Antibody Fv designs against a gene transfer agent family protein

The target was a gene transfer agent family protein from Methylobacteriaceae, possibly a single domain of it. The site spanned two helical stretches and an adjoining loop.

Target sequence: MSDTTVTAFLGDRDRAFDLTPQVIELERVTGTGIGALIRRVIAGDFHATDMPEIVRLGLIGGGEKPKDAAALVAAYVTGRPLAETHQLATLIALALWNGVPKVAEAKVPEDELPGGFEIRFPDGRVEIVSGEAA

Starting Fv: VH: EVQLVESGGGLVQPGGSLRLSCAASGFTDKYGFVHWVRQAPGKGLEWVAVVLTSNGLRNYADSVKGRFTISADTSKNTAYLQMNSLRAEDTAVYYCSRDGEDLPGLMDYWGQGTLVTVSS VL: DIQMTQSPSSLSASVGDRVTITCRASQDIGDWLAWYQQKPGKAPKLLIYSADTLQSGVPSRFSGSRSGTDFTLTISSLQPEDFATYYCQQLSLIRLLGTFGQGTKVEIK

Co-folded model of the target and the binder:
């Protein structure tokens, strides 16, 4: 069975994100069903609170205490250009939607440009996903 | 009517470069996952690259990493595949594909394909 | 990488036959599998997504099923227009990858 935990860089280090334990709360605070929410985030049609709440509740589901998750969002998400958070929120949502394969092999692309996102799988594997748009 | 049209294929020598274009029209959702898939003559389908046009998340098959770059210009509803350091094994029909409304990332819509031939 | 092993690589059948094509994933991919039909000189056409959901406009003689990491495309009564090559595909959006099986050519007997 696939895991829905993704590890990604936020602020000063890698952190675990997992929306599965928090789906009901995410629906409550966004006022939107999880399927519709994920689709609008992917499509770029998100509401202003969608991405901060995805990051916050992803952190909580990944093991952060609620107070610490809120502090991380306040420090690294709130007030920042939306584009900086959009890629991270998309990855967290995709981990919930598609699952994260448990046995995928770690491979870091050497030629990827700086500014991409790092995905850490539960088995310790790391992949870098480029965030640059053309 | 939903349509994807590839262009930019042609004959090129090994080590050369080409840029393929995938022009989209008629889609209800402005942004989506755009894929490139190639098929060498007489062979099966090989996924090449993907970009999420809303935020630029992208990835590549191992066989093309470092040589190919996928990008999108949302103002023109067009995705691109920049192919550098081309090799004979890159010879193929290149298709672009895009998701529709049913499932994100699905290869629901396809273009007609454009032929790239890498030969000396 | 997730490998998709498709079998058989080819088969011969007559109109009216029941045809079954199998695809095996090298690891658990859930229901994230699609089936495509491709005729010579044409782009692939999506038939089935999410393992068993029929795409709009696809005839009901096509069906998909899953048992663990084994996936099956079934054509209940083969028609003349169904002679084509069929591909399965795993799509992992979190890894932004799409892995195809090697294809199954369905030929007229």
């Amino acid at each position: 069975m696939s895991d829905t935990t993704v590890t990604a860089f936020l602020g000063d280090r890698d952190r675990a994100f997992d929306l599965t334990p928090q789906v009901i709360e995410l629906e409550r605070v966004t006022g939107t069903g999880i399927g519709a929410l994920i689709r609008r985030v992917i499509a770029g049609d998100f509401h202003a609170t969608d991405m901060p709440e995805i990051v916050r509740l992803g952190l909580i589901g990944g093991g952060e205490k609620p107070k610490d998750a809120a502090a991380l969002v306040a420090a690294y998400v709130t007030g920042r250009p939306l584009a900086e958070t959009h890629q991270l929120a998309t990855l967290i949502a995709l981990a919930l939607w598609n699952g994260v394969p448990k046995v995928a092999e770690a491979k870091v692309p050497e030629d990827e440009l700086p500014g991409g996102f790092e995905i850490r799988f539960p088995d310790g594997r790391v992949e870098i996903v480029s965030g640059e748009a053309a | 009517e939903v349509q994807l049209v590839e262009s930019g294929g042609g004959l090129v020598q090994p080590g050369g470069s080409l840029r393929l274009s995938c022009a989209a029209s008629g889609f209800t959702d402005k942004y989506g996952f755009v894929h490139w898939v190639r098929q060498a003559p007489g062979k099966g389908l090989e996924w090449v690259a993907v970009v999420l046009t809303s935020n630029g998340l992208r990835n590549y098959a191992d066989s093309v990493k470092g040589r190919f770059t996928i990008s999108a210009d949302t103002s023109k509803n067009t995705a691109y595949l920049q192919m550098n350091s081309l090799r004979a094994e890159d010879t193929a029909v290149y298709y672009c594909s895009r998701d529709g409304e049913d499932l994100p990332g699905l290869m629901d819509y396809w273009g007609q394909g454009t032929l790239v031939t890498v030969s000396s | 990488d997730i490998q998709m092993t498709q079998s058989p690589s080819s088969l011969s059948a007559s109109v009216g036959d029941r045809v079954t094509i199998t695809c095996r994933a090298s690891q658990d991919i859930g229901d994230w599998l699609a089936w495509y039909q491709q005729k010579p000189g044409k782009a692939p056409k999506l038939l089935i997504y999410s393992a068993d959901t029929l795409q709009s406009g696809v005839p009901s003689r096509f069906s998909g099923s899953r048992s663990g990491t084994d996936f099956t495309l079934t054509i209940s009564s083969l028609q003349p227009e169904d002679f084509a090559t069929y591909y399965c595909q795993q799509l992992s959006l979190i890894r932004l990858l799409g892995t195809f099986g090697q294809g199954t050519k369905v030929e007229i007997k």

The starting Fv touched target R39, I42 and A43 on one helical stretch, several residues from H86 to N98 on the other, and V100 and P101 in the loop. Numbering runs sequentially along each chain, and antibody residues are marked VH or VL. All structures, and all judgments of binding, were computed rather than measured.

Trial 1. Binding after VH N55G and VH E101N was predicted to be far weaker, with no reliable pose. VH N55, in CDR-H2, had lain against target H86 and Q87 and hydrogen-bonded to Q87 and T90, while the VH E101 backbone had bonded to target R39. Glycine has no side chain to fill the asparagine's place, a plausible cause, although the swaps were not separated.

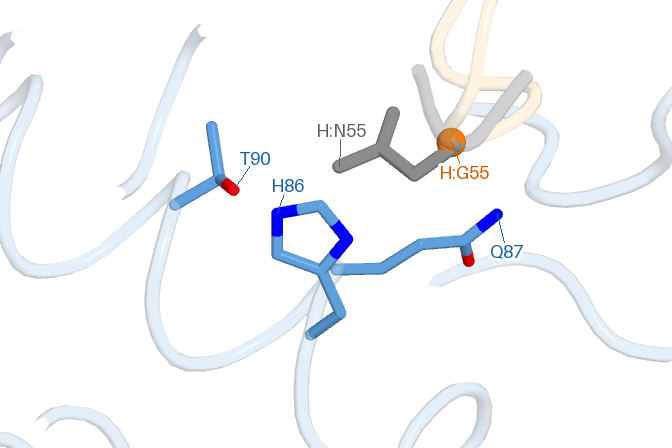
VH N55G on the earlier pose near target H86, Q87 and T90, with the old side chain gray, the new one orange and target residues blue. The close-ups each come from a single predicted structure, whose polar contacts are dashed; the discussion ignores those that don't recur across predictions.

Trial 2. With VH L57Y and VL L93V, the modelled grip loosened sharply and no dependable pose emerged. VH L57 had rested on target Q87, T90 and L91. VL L93, in CDR-L3, had contacted target L94 and N98, with a backbone hydrogen bond to the latter. A bulkier tyrosine or a shorter valine could each have spoiled a leucine's fit.

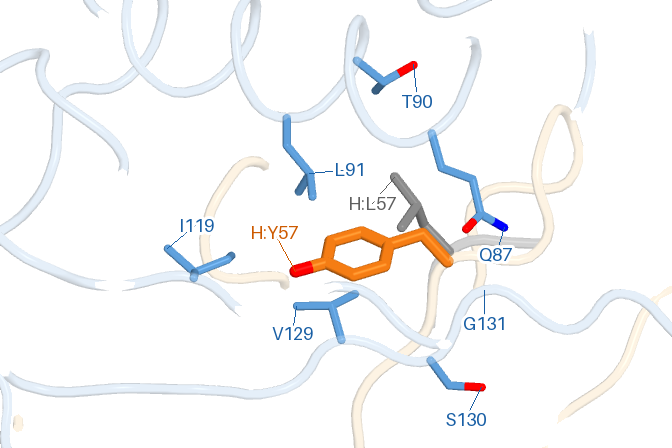
VH L57Y on the earlier pose near target Q87, T90 and L91.

Trial 3. Pairing VH L57Y with VL D28S was likely a major setback, again leaving the pose uncertain. VL D28 had hydrogen-bonded to the backbone of target M1. The tyrosine, shared with trial 2, became the main suspect, though it was not tested alone.

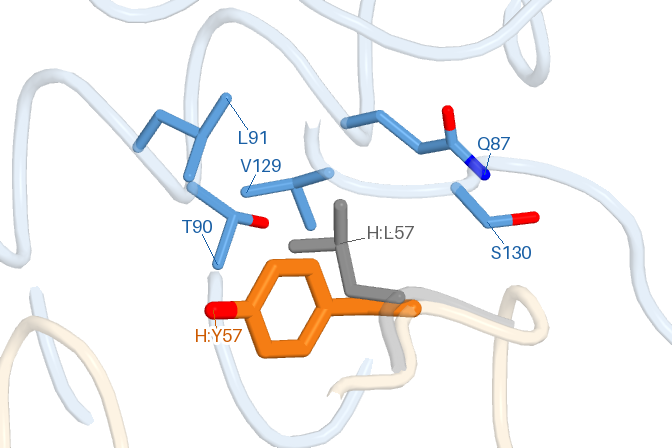
VH L57Y on the earlier pose beside target Q87, T90, L91, V129 and S130.

Trial 4. In the variant with VH E101G, VH D102S and VL L96R, the predicted interaction was roughly preserved, and the starting Fv remained the current lead. Both CDR-H3 backbone bonds to target R39 disappeared, leaving VH S102 grazing target W97. VL R96 brushed target P114 and G115, where leucine had made no steady contact. The shifted pose added contacts with target P101, F117 and E118, which may have offset the losses.

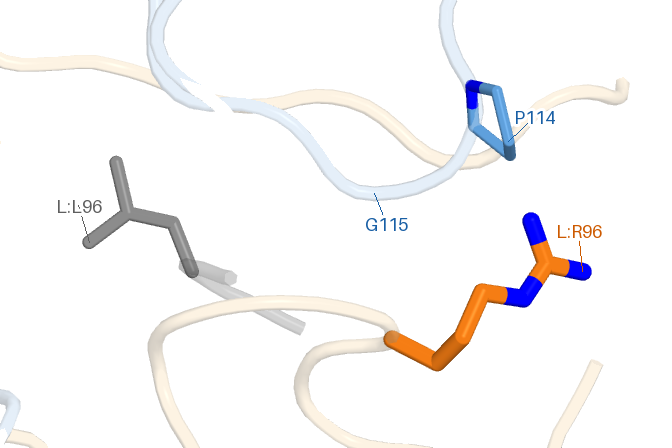
VL L96R near target P114 and G115, with the old binder laid onto the new pose.

Trial 5. Binding after VH P104I and VL L96S was predicted to be stronger, and this variant became the current lead. VH I104, in CDR-H3, sat against target I42 and W97 as proline had, while VL position 96 still made no steady contact. Isoleucine may have filled that hydrophobic patch better or freed the loop backbone. The contacts alone did not explain the gain, since the pose moved and shed interactions with target R39, W97 and N98 elsewhere.

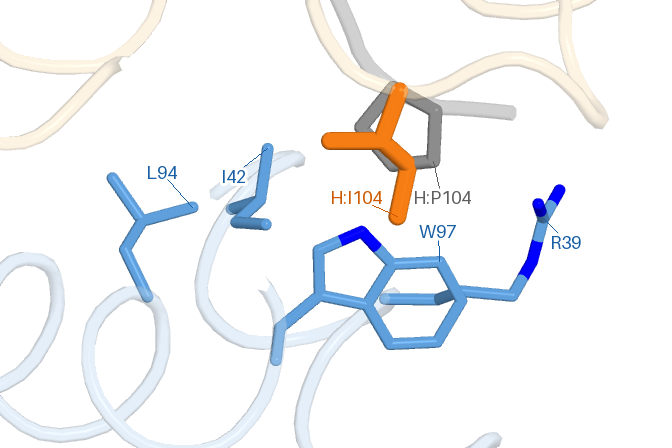
VH P104I among target R39, I42, L94 and W97.

Trial 6. The computed grip of the variant with VH S54Q, VL L91F and VL S92A loosened greatly, and its placement became unreliable. VH S54 had hydrogen-bonded to the backbone of target I42 and contacted A43, whereas the two VL residues had only skimmed the region of target N98 and P101. Glutamine was perhaps too long to reproduce serine's close bond.

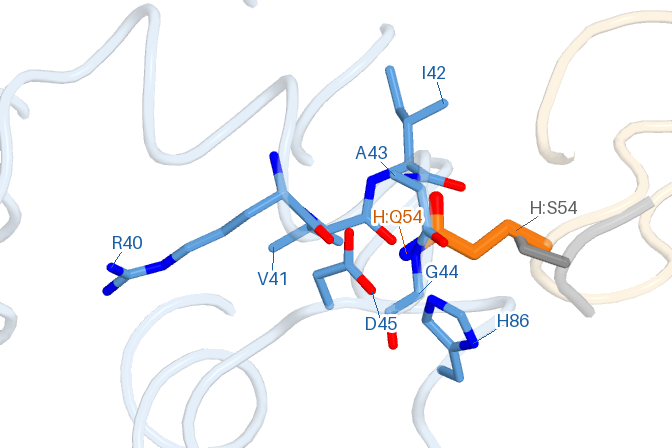
VH S54Q on the earlier pose near target I42, A43 and G44.

Trial 7. Combining VH L57Y, VH R58Y, VL S92G and VL L93P was likely a setback. This time the VH Y57 variant had a pose, but the ring only grazed target Q87 and L91, where leucine had fitted closely. VH Y58 lost arginine's salt bridge to target E118, and VL G92 made no steady contact. VL P93 lay against target N98 but gave up the backbone bond to it and the contact with target L94. As the pose shifted, VH L52 left target I42 and VH I104 left I42 and W97. New contacts, including a salt bridge from VH K30 to target D45, apparently could not compensate.

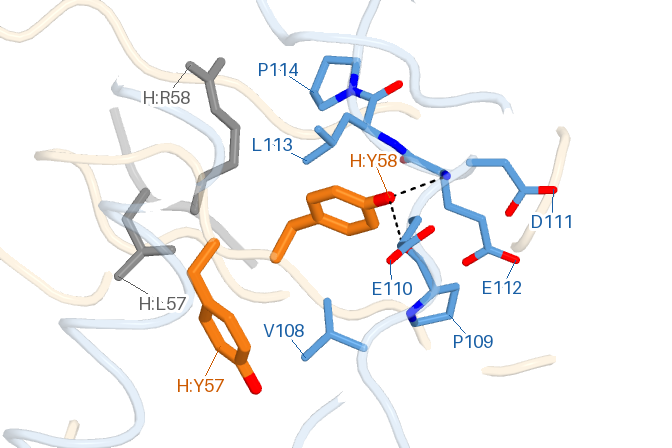
VH R58Y and VH L57Y with target residues V108 to P114.

Trial 8. In the variant with VH L52I, VL W32N, VL I94V and VL S96L, the modelled interaction was strengthened, and all four swaps entered the current lead. VL N32 gave up tryptophan's packing on target W97 and N98, but kept the bond to the N98 backbone and added another to that residue. VL V94 retained target L94, A95 and V100 while losing L91. VH I52 touched target I42 only lightly, and the restored VL L96 made no steady contact. VL L93 regained packing on target N98 in the shifted pose. A better fit around N98 may have helped, but no swap was isolated.

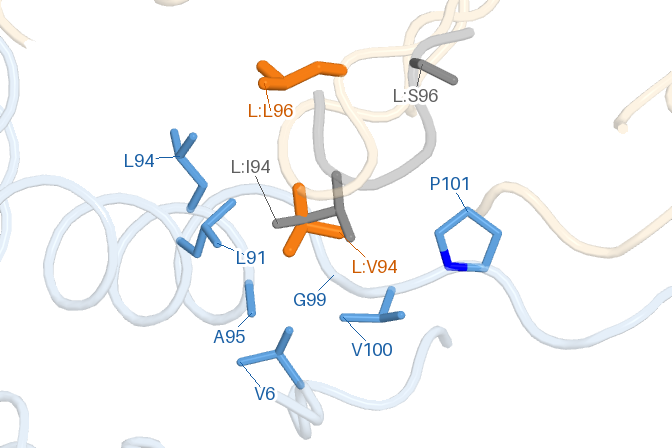
VL I94V and VL S96L near target L91, L94, A95 and V100, with the old binder laid onto the new pose.

Trial 9. Binding after VH I52V, VH S54W, VL Q27L and VL L91E was predicted to be much weaker, with no trustworthy pose. Three of the replaced residues had made only glancing contacts. The exception was VH S54, whose bond to the target I42 backbone probably left little room for tryptophan.

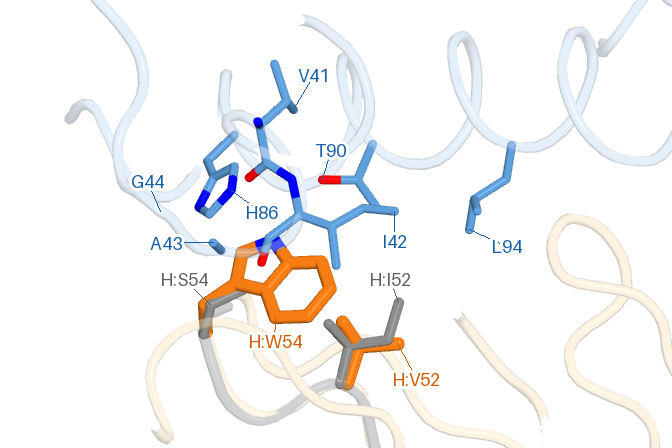
VH S54W and VH I52V on the earlier pose near target I42, A43, T90 and L94.

Trial 10. With VH Y31G, VH N55L, VH D102I and VL D28N, the predicted grip loosened severely and the model settled on no pose. VH Y31 had covered target A43, and VL D28 had brushed target P101. Leucine could not supply the side-chain hydrogen bonding of VH N55, nor isoleucine the salt bridge that VH D102 by then made with target R39. Either polar loss could have contributed.

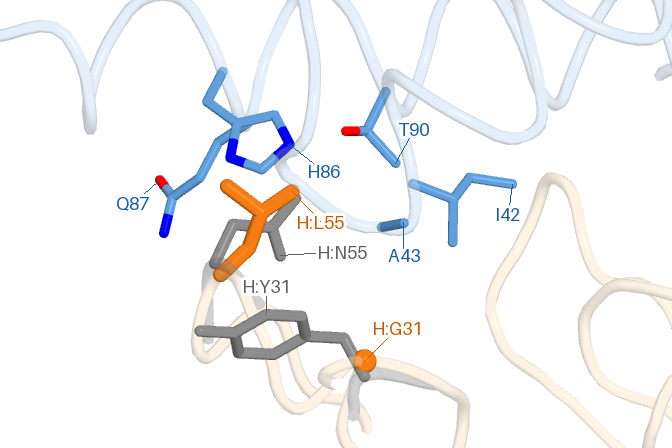
VH N55L and VH Y31G on the earlier pose near target I42, A43, H86, Q87 and T90.

Trial 11. The combination of VH F33P, VH S54V, VH N55Y and VL V94R was likely a large setback, and could not be placed with confidence. It removed the VH F33 ring from target L94, replaced both hydrogen-bonding CDR-H2 side chains, and put a charge where VL V94 had met nonpolar target L94, A95 and V100. Any of these could have been responsible.

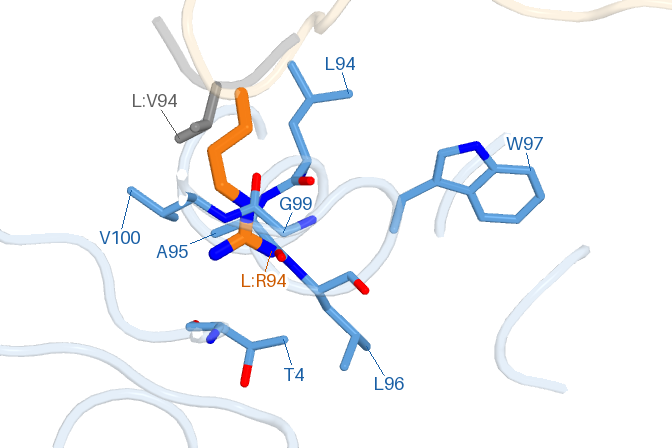
VL V94R on the earlier pose near target L94, A95 and V100.

Trial 12. In the variant with VH Y31P, VH R58K and VL S92D, the computed interaction was strengthened, making it the current lead. VH P31 rested on target I42, where tyrosine had met A43, and neighboring VH K30 formed a salt bridge with target D45. Proline may have shaped CDR-H1 to favor that pairing. VH K58 gained faint contacts with target V129 and S130, and VL D92 stayed on target P101. VL R95 gained a bond to the target P101 backbone and packing on V103, while two hydrogen bonds to target N98 were lost. The credit could not be divided among the swaps.

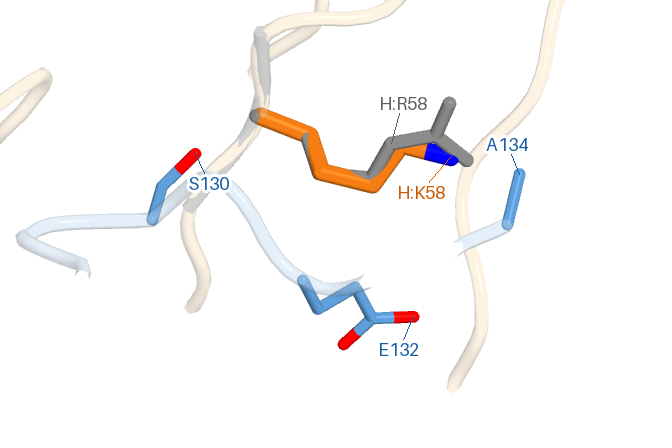
VH R58K near target S130, E132 and A134, with the old binder laid onto the new pose.

Trial 13. Binding after VH I104P and VL L93Y was predicted to be far weaker. Proline still met target I42 and W97, but VL Y93 kept only target N98 and lost L94. The pose moved, breaking the salt bridges to target D45 and R39. Together with trial 5, this suggested a preference for isoleucine at VH 104, though the tyrosine may have caused much of the drop.

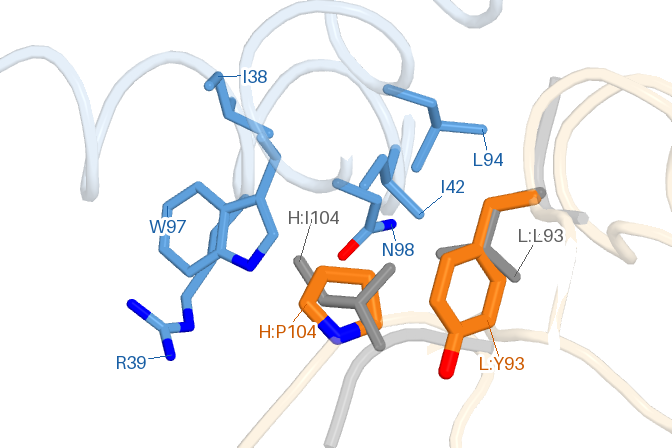
VH I104P and VL L93Y among target R39, I42, L94, W97 and N98.

Trial 14. The modelled grip of the variant with VH T28S, VH P31S and VH I52L loosened. VH position 28 made no steady contact either way. VH S31 lay on target A43 instead of I42, and although VH L52 regained packing on I42, the shifted pose lost the salt bridge from VH K30 to target D45. VH L57 also left target L91, and VL V94 left target L94. This fitted a shaping role for proline without proving it.

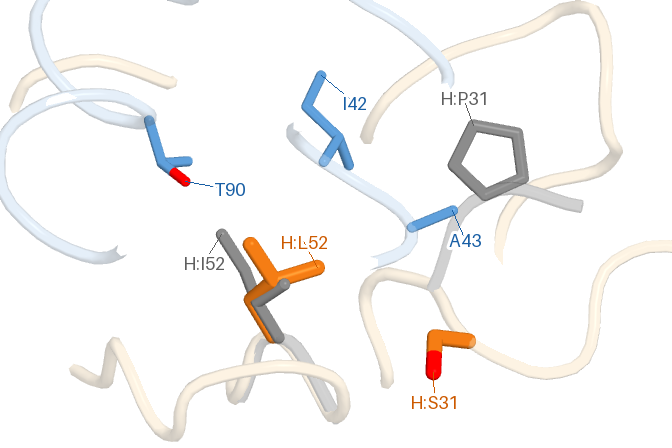
VH I52L and VH P31S near target I42, A43 and T90, with the old binder laid onto the new pose.

The best design came from trial 12 and was predicted to bind far better than the start, with a confidently modelled interface. It carried VH Y31P, L52I, R58K and P104I, and VL W32N, S92D and I94V.

Final Fv: VH: EVQLVESGGGLVQPGGSLRLSCAASGFTDKPGFVHWVRQAPGKGLEWVAVVITSNGLKNYADSVKGRFTISADTSKNTAYLQMNSLRAEDTAVYYCSRDGEDLIGLMDYWGQGTLVTVSS VL: DIQMTQSPSSLSASVGDRVTITCRASQDIGDNLAWYQQKPGKAPKLLIYSADTLQSGVPSRFSGSRSGTDFTLTISSLQPEDFATYYCQQLDLVRLLGTFGQGTKVEIK

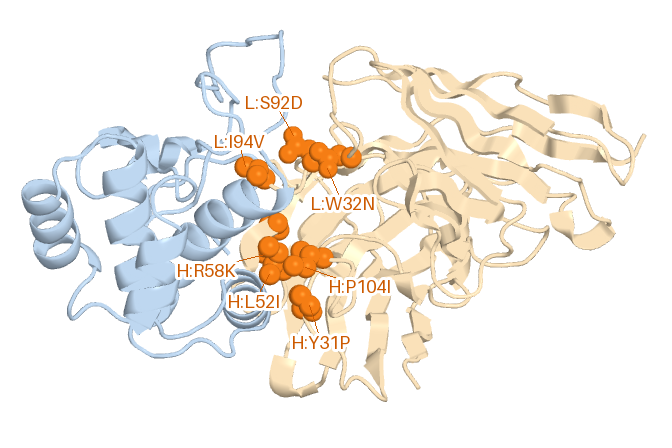
The final complex, with the target pale blue, the binder pale orange and side chains that differ from the start as orange spheres.

The predictions favored hydrophobic cover for target I42, L94 and W97, supplied by VH P31, F33 and I104 and VL L93. They also favored aliphatic side chains at VH 57, against target Q87, T90 and L91, and at VL 94, against target L94, A95 and V100. Small polar residues suited CDR-H2, with VH S54 bonding to the target I42 backbone and VH N55 to target Q87 and T90. Around this core, VH K30 and D102 complemented the charges of target D45 and R39, while VL Q27 and R95 bonded to the backbone of the target loop at A104 and P101.

The predictions argued against replacing VH S54, VH N55 or VL L93, and against tyrosine at VH 57, since every variant with such a swap fared worse. Each of those swaps came with others, so these cautions rest on recurring patterns rather than isolated tests.